Edits to a nanobody against a glutaredoxin domain-containing protein

The site on this glutaredoxin domain-containing protein from Caryophyllales posed a mixed chemical problem. A binder had to cover bulky aromatic side chains on a loop and a nearby helix while accommodating arginines and polar backbone groups. All structures and binding outcomes described here were computed rather than measured.

Target sequence: MDTLRPLVDEKPVVIFSRNNSDPVSHSMKQLFTSYGANPVVYELNQLPNRQEVENALDQVAVQTPSVPAIFIGGNFIGGANDVIGLQVRGELVQKLIDARAIWFWNRNQ

Starting nanobody: QVQLVESGGGVVQPGRSLRLSCAASGFISNTGDMGWYRQAPGKQRELVASILLAANLTNYADSVKGRFTISRDNSKNTMYLQMNSLKPEDTAVYYCAKAVYESGEKVEYWGQGTQVTVSS

Modelled complex:
Amino acid sequence: MDTLRPLVDEKPVVIFSRNNSDPVSHSMKQLFTSYGANPVVYELNQLPNRQEVENALDQVAVQTPSVPAIFIGGNFIGGANDVIGLQVRGELVQKLIDARAIWFWNRNQ
Amino acid sequence: QVQLVESGGGVVQPGRSLRLSCAASGFISNTGDMGWYRQAPGKQRELVASILLAANLTNYADSVKGRFTISRDNSKNTMYLQMNSLKPEDTAVYYCAKAVYESGEKVEYWGQGTQVTVSS
Repeated sequence: MDTLRPLVDEKPVVIFSRNNSDPVSHSMKQLFTSYGANPVVYELNQLPNRQEVENALDQVAVQTPSVPAIFIGGNFIGGANDVIGLQVRGELVQKLIDARAIWFWNRNQ
Repeated sequence: QVQLVESGGGVVQPGRSLRLSCAASGFISNTGDMGWYRQAPGKQRELVASILLAANLTNYADSVKGRFTISRDNSKNTMYLQMNSLKPEDTAVYYCAKAVYESGEKVEYWGQGTQVTVSS
């Protein structure tokens, strides 16, 4: 996590992708954008410390592929299926609000 | 930069209807939440209705539930407020608004407002 911390804490939604051609990572970026978030995408093939980052991602990814790896509010969510799971359960909006990734009217404004 | 422009206000008799429109420029008009607010003379601005289309969520002030309907048209970058059964207490300047987080800070975008007057 020391390697990941500066990256995942910088923005409310962080996506690690293999490269800019990955269709799953692109779909995740579009999903978060539709909710009003502005995700940052780190392309592993362009990071100077790629191997360190990949190793750190492998340590947090128990059951999902190492990429796309998605963090919300500095917390590891998982891959695309995990995000879709949050969406289906109606949990994604609140996680995005709590991370200050989006704003939406609620009682805690 | 994002611009929000309201239209559709006017003077109507009680019990009548108006439809307000909010046209947005830029990419954010079809993403995230947007809302309608109103401010009557001498009162604080209040939320009337909001919509987060991606999550299929709407919210209404109690004073307008059942009378007002918020909607968005994906194809036109436009948000609407259908106001039925208008009452004199609905008289206000109506604003469309959107708030986002930029660099950790909440940033609000507001239109210039459109006047709605309900009177005999």

Residues were numbered sequentially along each chain. Initially, the binder's CDR1 loop met target T33, S34, W103 and F104, CDR2 covered target Y35, V93, F104 and W105, and CDR3 lay against target R100, I102 and W103. Each mutant was made from, and compared with, the best design so far, called the working design.

For L52V with K106E, the predicted binding outlook was strongly negative. Binder L52 in CDR2 had nestled against target Y35, V93 and F104, and binder K106 in CDR3 against target W103. The shorter valine may have underfilled that hydrophobic patch, but the mutant could not be placed reliably and was dropped.

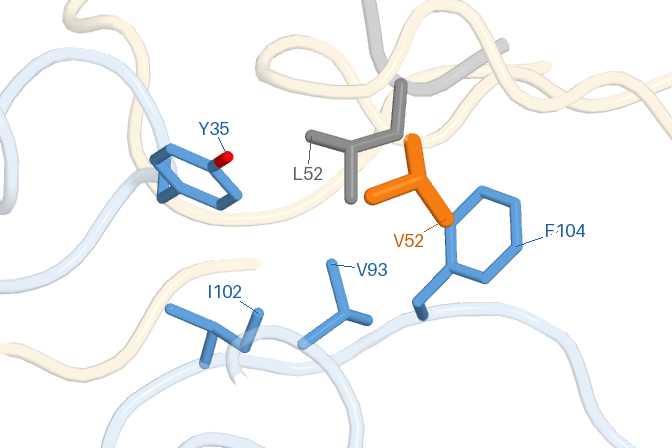
L52V overlaid on the earlier pose, with the old side chain gray, the new one orange, and target Y35, V93, I102 and F104 blue. Only one of the repeated predictions is pictured each time, with dashes for its possible hydrogen bonds; a bond that most other predictions lack is treated as absent in the text.

Edited by G32D and S50V, the binder was predicted to bind far less strongly. Its G32 in CDR1 had shared a backbone hydrogen bond with target S34, and its S50 in CDR2 had touched target W105. No dependable binding geometry emerged, although replacing glycine could have strained the bonded backbone.

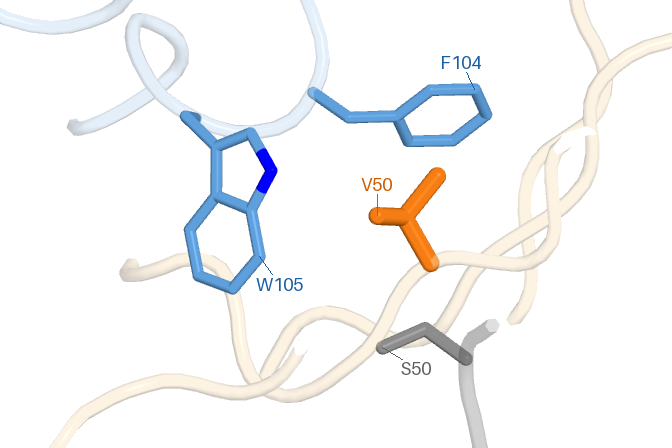
S50V beside target F104 and W105.

The predicted affinity conferred by G32A and Y101K trailed far behind that of the working design. Binder Y101 in CDR3 had rested against target R100, I102 and W103. With no trustworthy model of the complex, losing that ring could not be separated from replacing the glycine beside target S34.

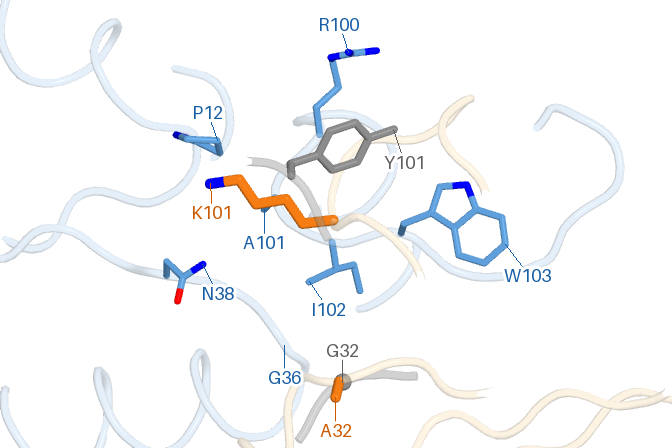
Y101K and G32A overlaid on the earlier pose, near target G36, R100, I102 and W103.

With T31H, A54T and L57V, the modelled complex seemed much more loosely bound, and its arrangement was uncertain. Binder T31 had contacted target T33 and S34, binder A54 target S34 and Y35, and binder L57 target V93 and F104. Crowding at the helix or reduced hydrophobic reach could have contributed.

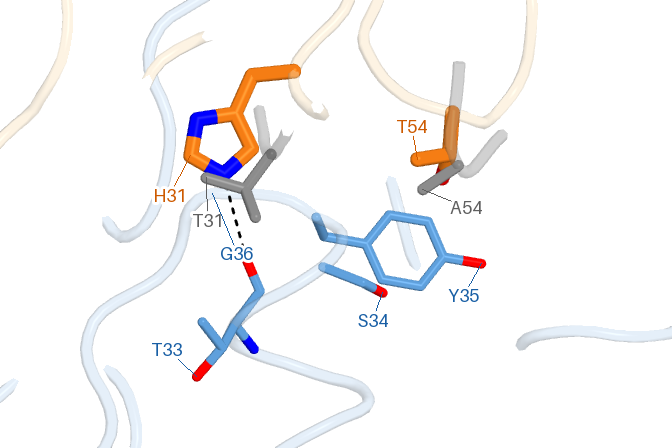
A54T and T31H with target T33, S34, Y35 and G36.

When V100G and Y101S were made in CDR3, binding was predicted to be far better. Binder V100 had lacked a stable contact, whereas glycine grazed target G36 and R107, and the serine gave up the tyrosine's contacts. The binder shifted: its D33 formed a salt bridge with target R107, and its S50 and N59 reached target F104. Meanwhile, its A99 and K106 left target W103, and its G104 lost a hydrogen bond to target R100. A slimmer, more flexible loop may have allowed better seating elsewhere. This mutant became the working design.

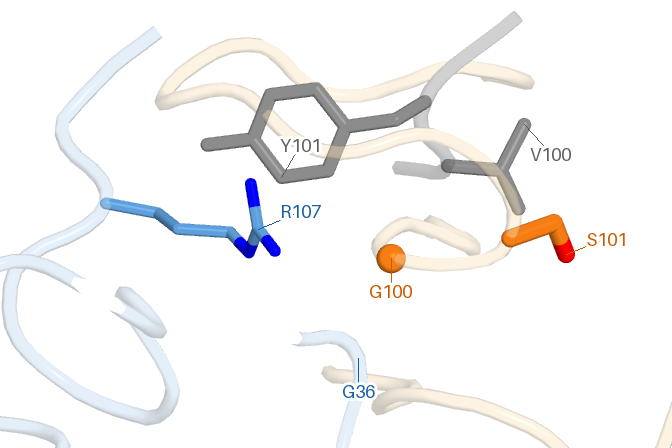
Y101S and V100G near target G36 and R107, with the old binder overlaid on the new pose.

Once L52F, G100D and S103L were made, the predicted interaction was severely undermined. Phenylalanine may have crowded target Y35, V93 and F104, where leucine had fitted. The other edits enlarged CDR3 residues that had only skimmed the target around G36. No reliable structure was available to distinguish these effects.

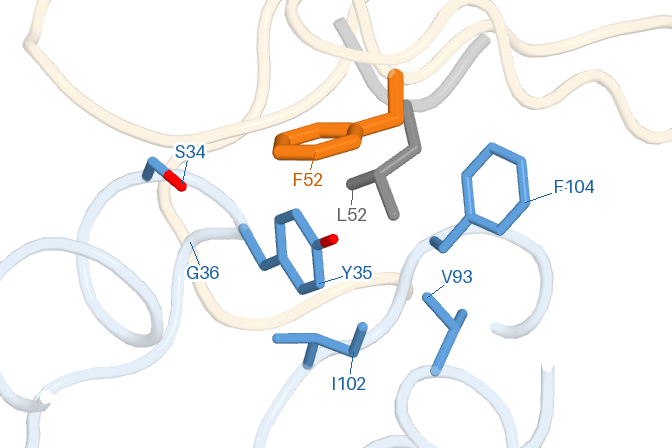
L52F overlaid on the earlier pose, among target Y35, V93, I102 and F104.

The computed outlook for T31K with E105W was strongly negative, with no clear placement on the target. Binder T31 had touched target S34, while binder E105 had contacted target W103 and made a backbone hydrogen bond with target R107. Exchanging an acid for a bulky ring near that arginine was plausibly unfavorable.

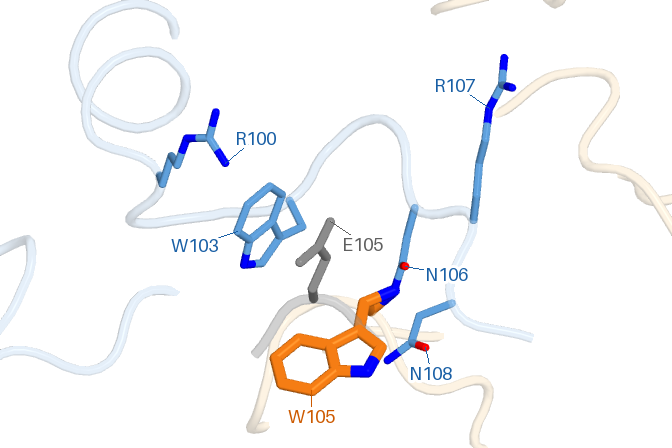
E105W with target R100, W103, N106, R107 and N108.

Carrying I51F and S103N, the binder was expected to bind much less strongly and had no well-defined pose. Its I51 in CDR2 had only brushed target F104, and its S103 target G36 and N38. Such marginal contacts did not explain the loss.

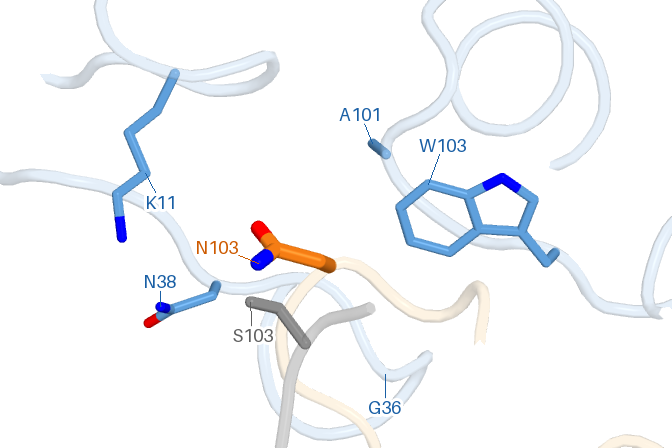
S103N overlaid on the earlier pose, near target G36, N38, A101 and W103.

The modelled affinity with I51L and S103T fell far below that of the working design. Leucine kept the faint contact with target F104, threonine lost touch with target G36 and N38, and binder S101 settled against target G36. These small differences left the result unexplained.

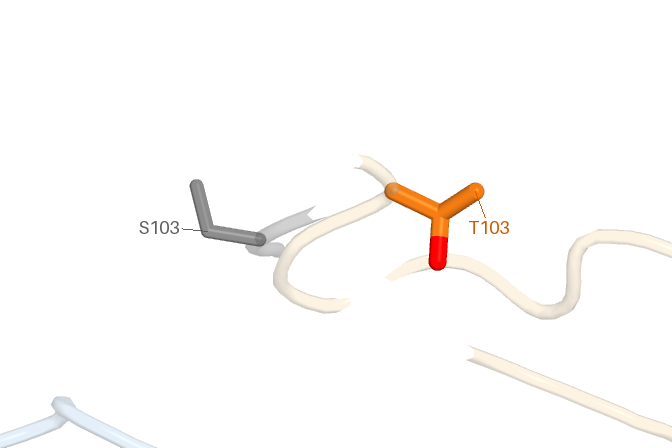
S103T, with the old binder overlaid on the new pose and no target residue close enough to draw.

With N30T, L57G and N59I, the predicted complex seemed far looser and could not be confidently arranged. Binder N30 had merely grazed target S34, but in CDR2, L57 had covered target V93 and F104, and N59 target F104 and W105. Removing the leucine side chain probably exposed hydrophobic surface, though its effect was not isolated.

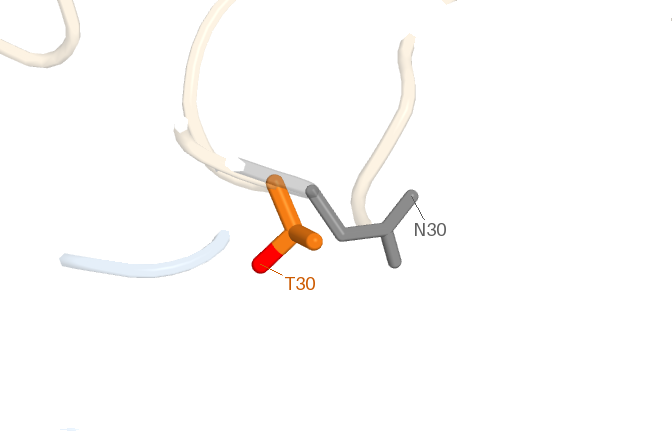
N30T overlaid on the earlier pose, with no target residue close enough to draw.

When D33S, A99G and S103G were made, binding was expected to be better. Binder residue 33 traded its salt bridge with target R107 for a hydrogen bond to the backbone of target W103, and lay against both that residue and F104. Binder residue 99 left target R107 for a light contact with W103, and binder G103 skimmed target G36, A37, N38 and A101. The binder's framework Y37 now touched and hydrogen-bonded to target W103, although its G104 and E105 lost backbone hydrogen bonds with target R107. Smaller side chains may together have made room for the tryptophan. All three edits entered the working design.

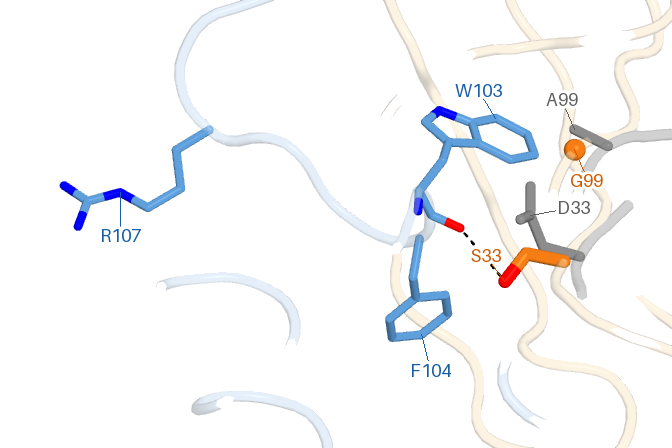
D33S and A99G with target W103, F104 and R107.

Once T31S and G99F were made, the computed interaction was greatly weakened and its geometry was unresolved. Serine removed a methyl group from the binder residue facing target T33 and S34. Phenylalanine, replacing a glycine that had just reached target W103, may have intruded on that ring's space.

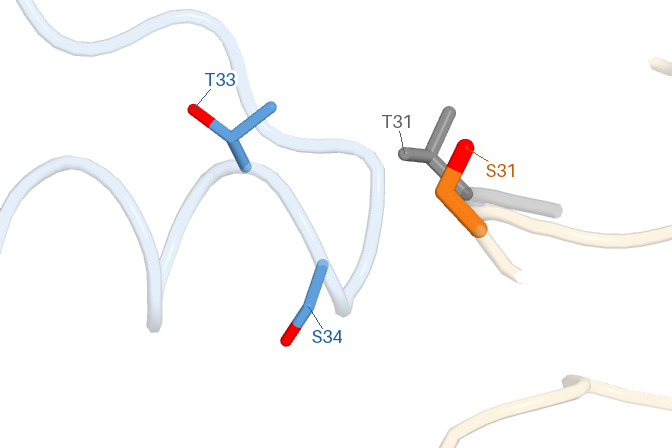
T31S beside target T33 and S34.

For S33F, S50F and L57I, the predicted outlook was very poor, and no credible pose emerged. Binder S33 and S50 had hydrogen-bonded to the backbones of target W103 and F104, respectively, which phenylalanine side chains could not do. Isoleucine also altered the shape presented to target V93 and F104.

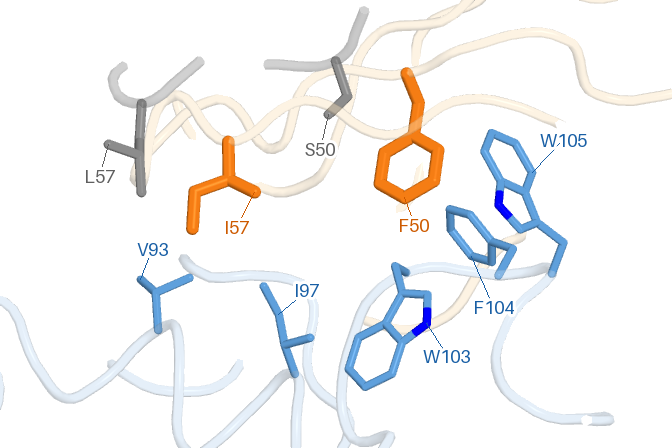
S50F and L57I with target V93, I97, W103, F104 and W105.

Edited by S101Q and K106R in CDR3, the binder was predicted to bind more strongly. Its residue 101 had no persistent target contact before or after, and arginine, like lysine, only brushed target W103. The contacts did not account for the gain. Both edits were carried into the working design.

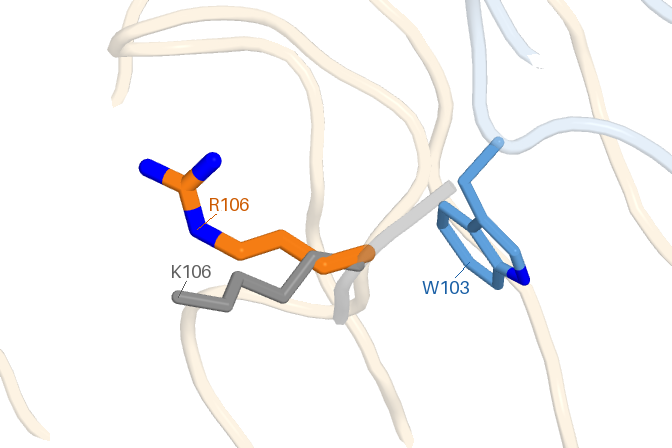
K106R beside target W103.

The computed affinity conferred by T31L, S50A and G99Y lagged far behind that of the working design. Leucine kept contact with target S34 but not T33, and alanine lost the hydrogen bond to target F104. Tyrosine pressed against target W103, while binder Y37 lost its hold on that residue, suggesting competition for the ring. In the shifted pose, new hydrogen bonds from binder N59 and Q101 to the backbones of target W105 and A37 apparently did not compensate.

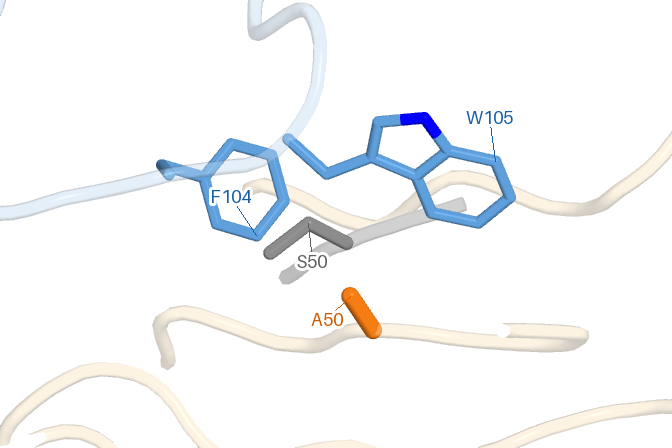
S50A beside target F104 and W105.

With S33I and A54I, the modelled complex seemed much more loosely bound and lacked a reliable arrangement. The former edit removed the hydroxyl bonded to the backbone of target W103, and the latter added bulk against target S34 and Y35. Either could have spoiled a close fit.

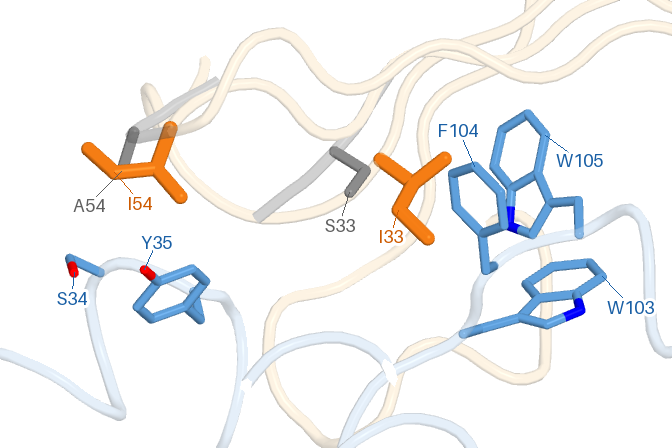
S33I and A54I with target S34, Y35, W103, F104 and W105.

When S50W and E105M were made, binding was predicted to be far poorer, with no dependable pose. Binder S50 had hydrogen-bonded to target F104, while binder E105 had lain against target R100 and I102 and formed a salt bridge with target R107. Tryptophan was probably too large for the serine's place, and neutral methionine could not keep the charge pair.

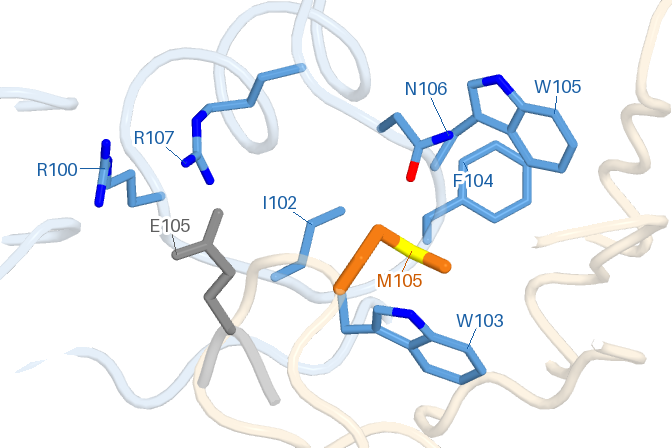
E105M overlaid on the earlier pose, near target R100, I102, W103 and R107.

The best design overall carried D33S, A99G, V100G, Y101Q, S103G and K106R. It was predicted to bind far better than the starting nanobody, through a confidently modelled interface.

Final sequence: QVQLVESGGGVVQPGRSLRLSCAASGFISNTGSMGWYRQAPGKQRELVASILLAANLTNYADSVKGRFTISRDNSKNTMYLQMNSLKPEDTAVYYCAKGGQEGGERVEYWGQGTQVTVSS

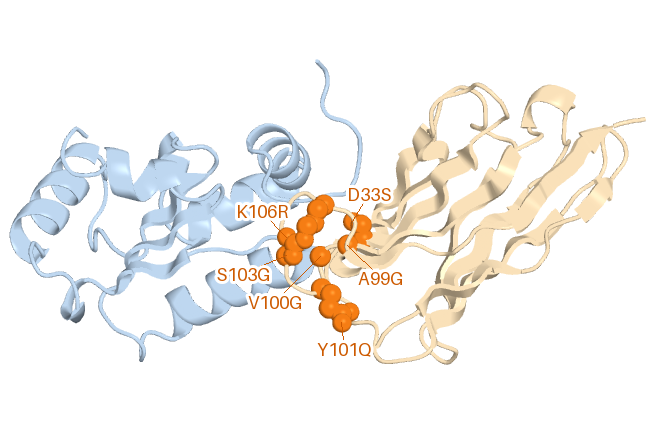
The final complex, with the target pale blue, the binder pale orange and side chains differing from the start as orange spheres.

The predictions favored a binder that enclosed the target's aromatic W103, F104 and W105 while hydrogen-bonding to the backbone of that loop. Small hydroxyl side chains at binder S33 and S50 supplied such bonds. Binder Y37, A97 and V107 surrounded target W103, binder L47 and N59 met target W105, and leucines at binder 52 and 57 covered target V93 and F104. Along the target helix from T33 to Y35, the favored binder residues were compact: T31, G32, A54 and A55. In CDR3, the predictions favored glycines at 99, 100 and 103, backbone bonding through G104, and an acidic E105 facing target R107.

They disfavored mutants that added bulk at binder 32, 33, 50, 54 or 99, removed the serine hydroxyls, or replaced T31, E105 or either of those leucines. Because every mutant combined edits, these preferences remained inferences about individual positions.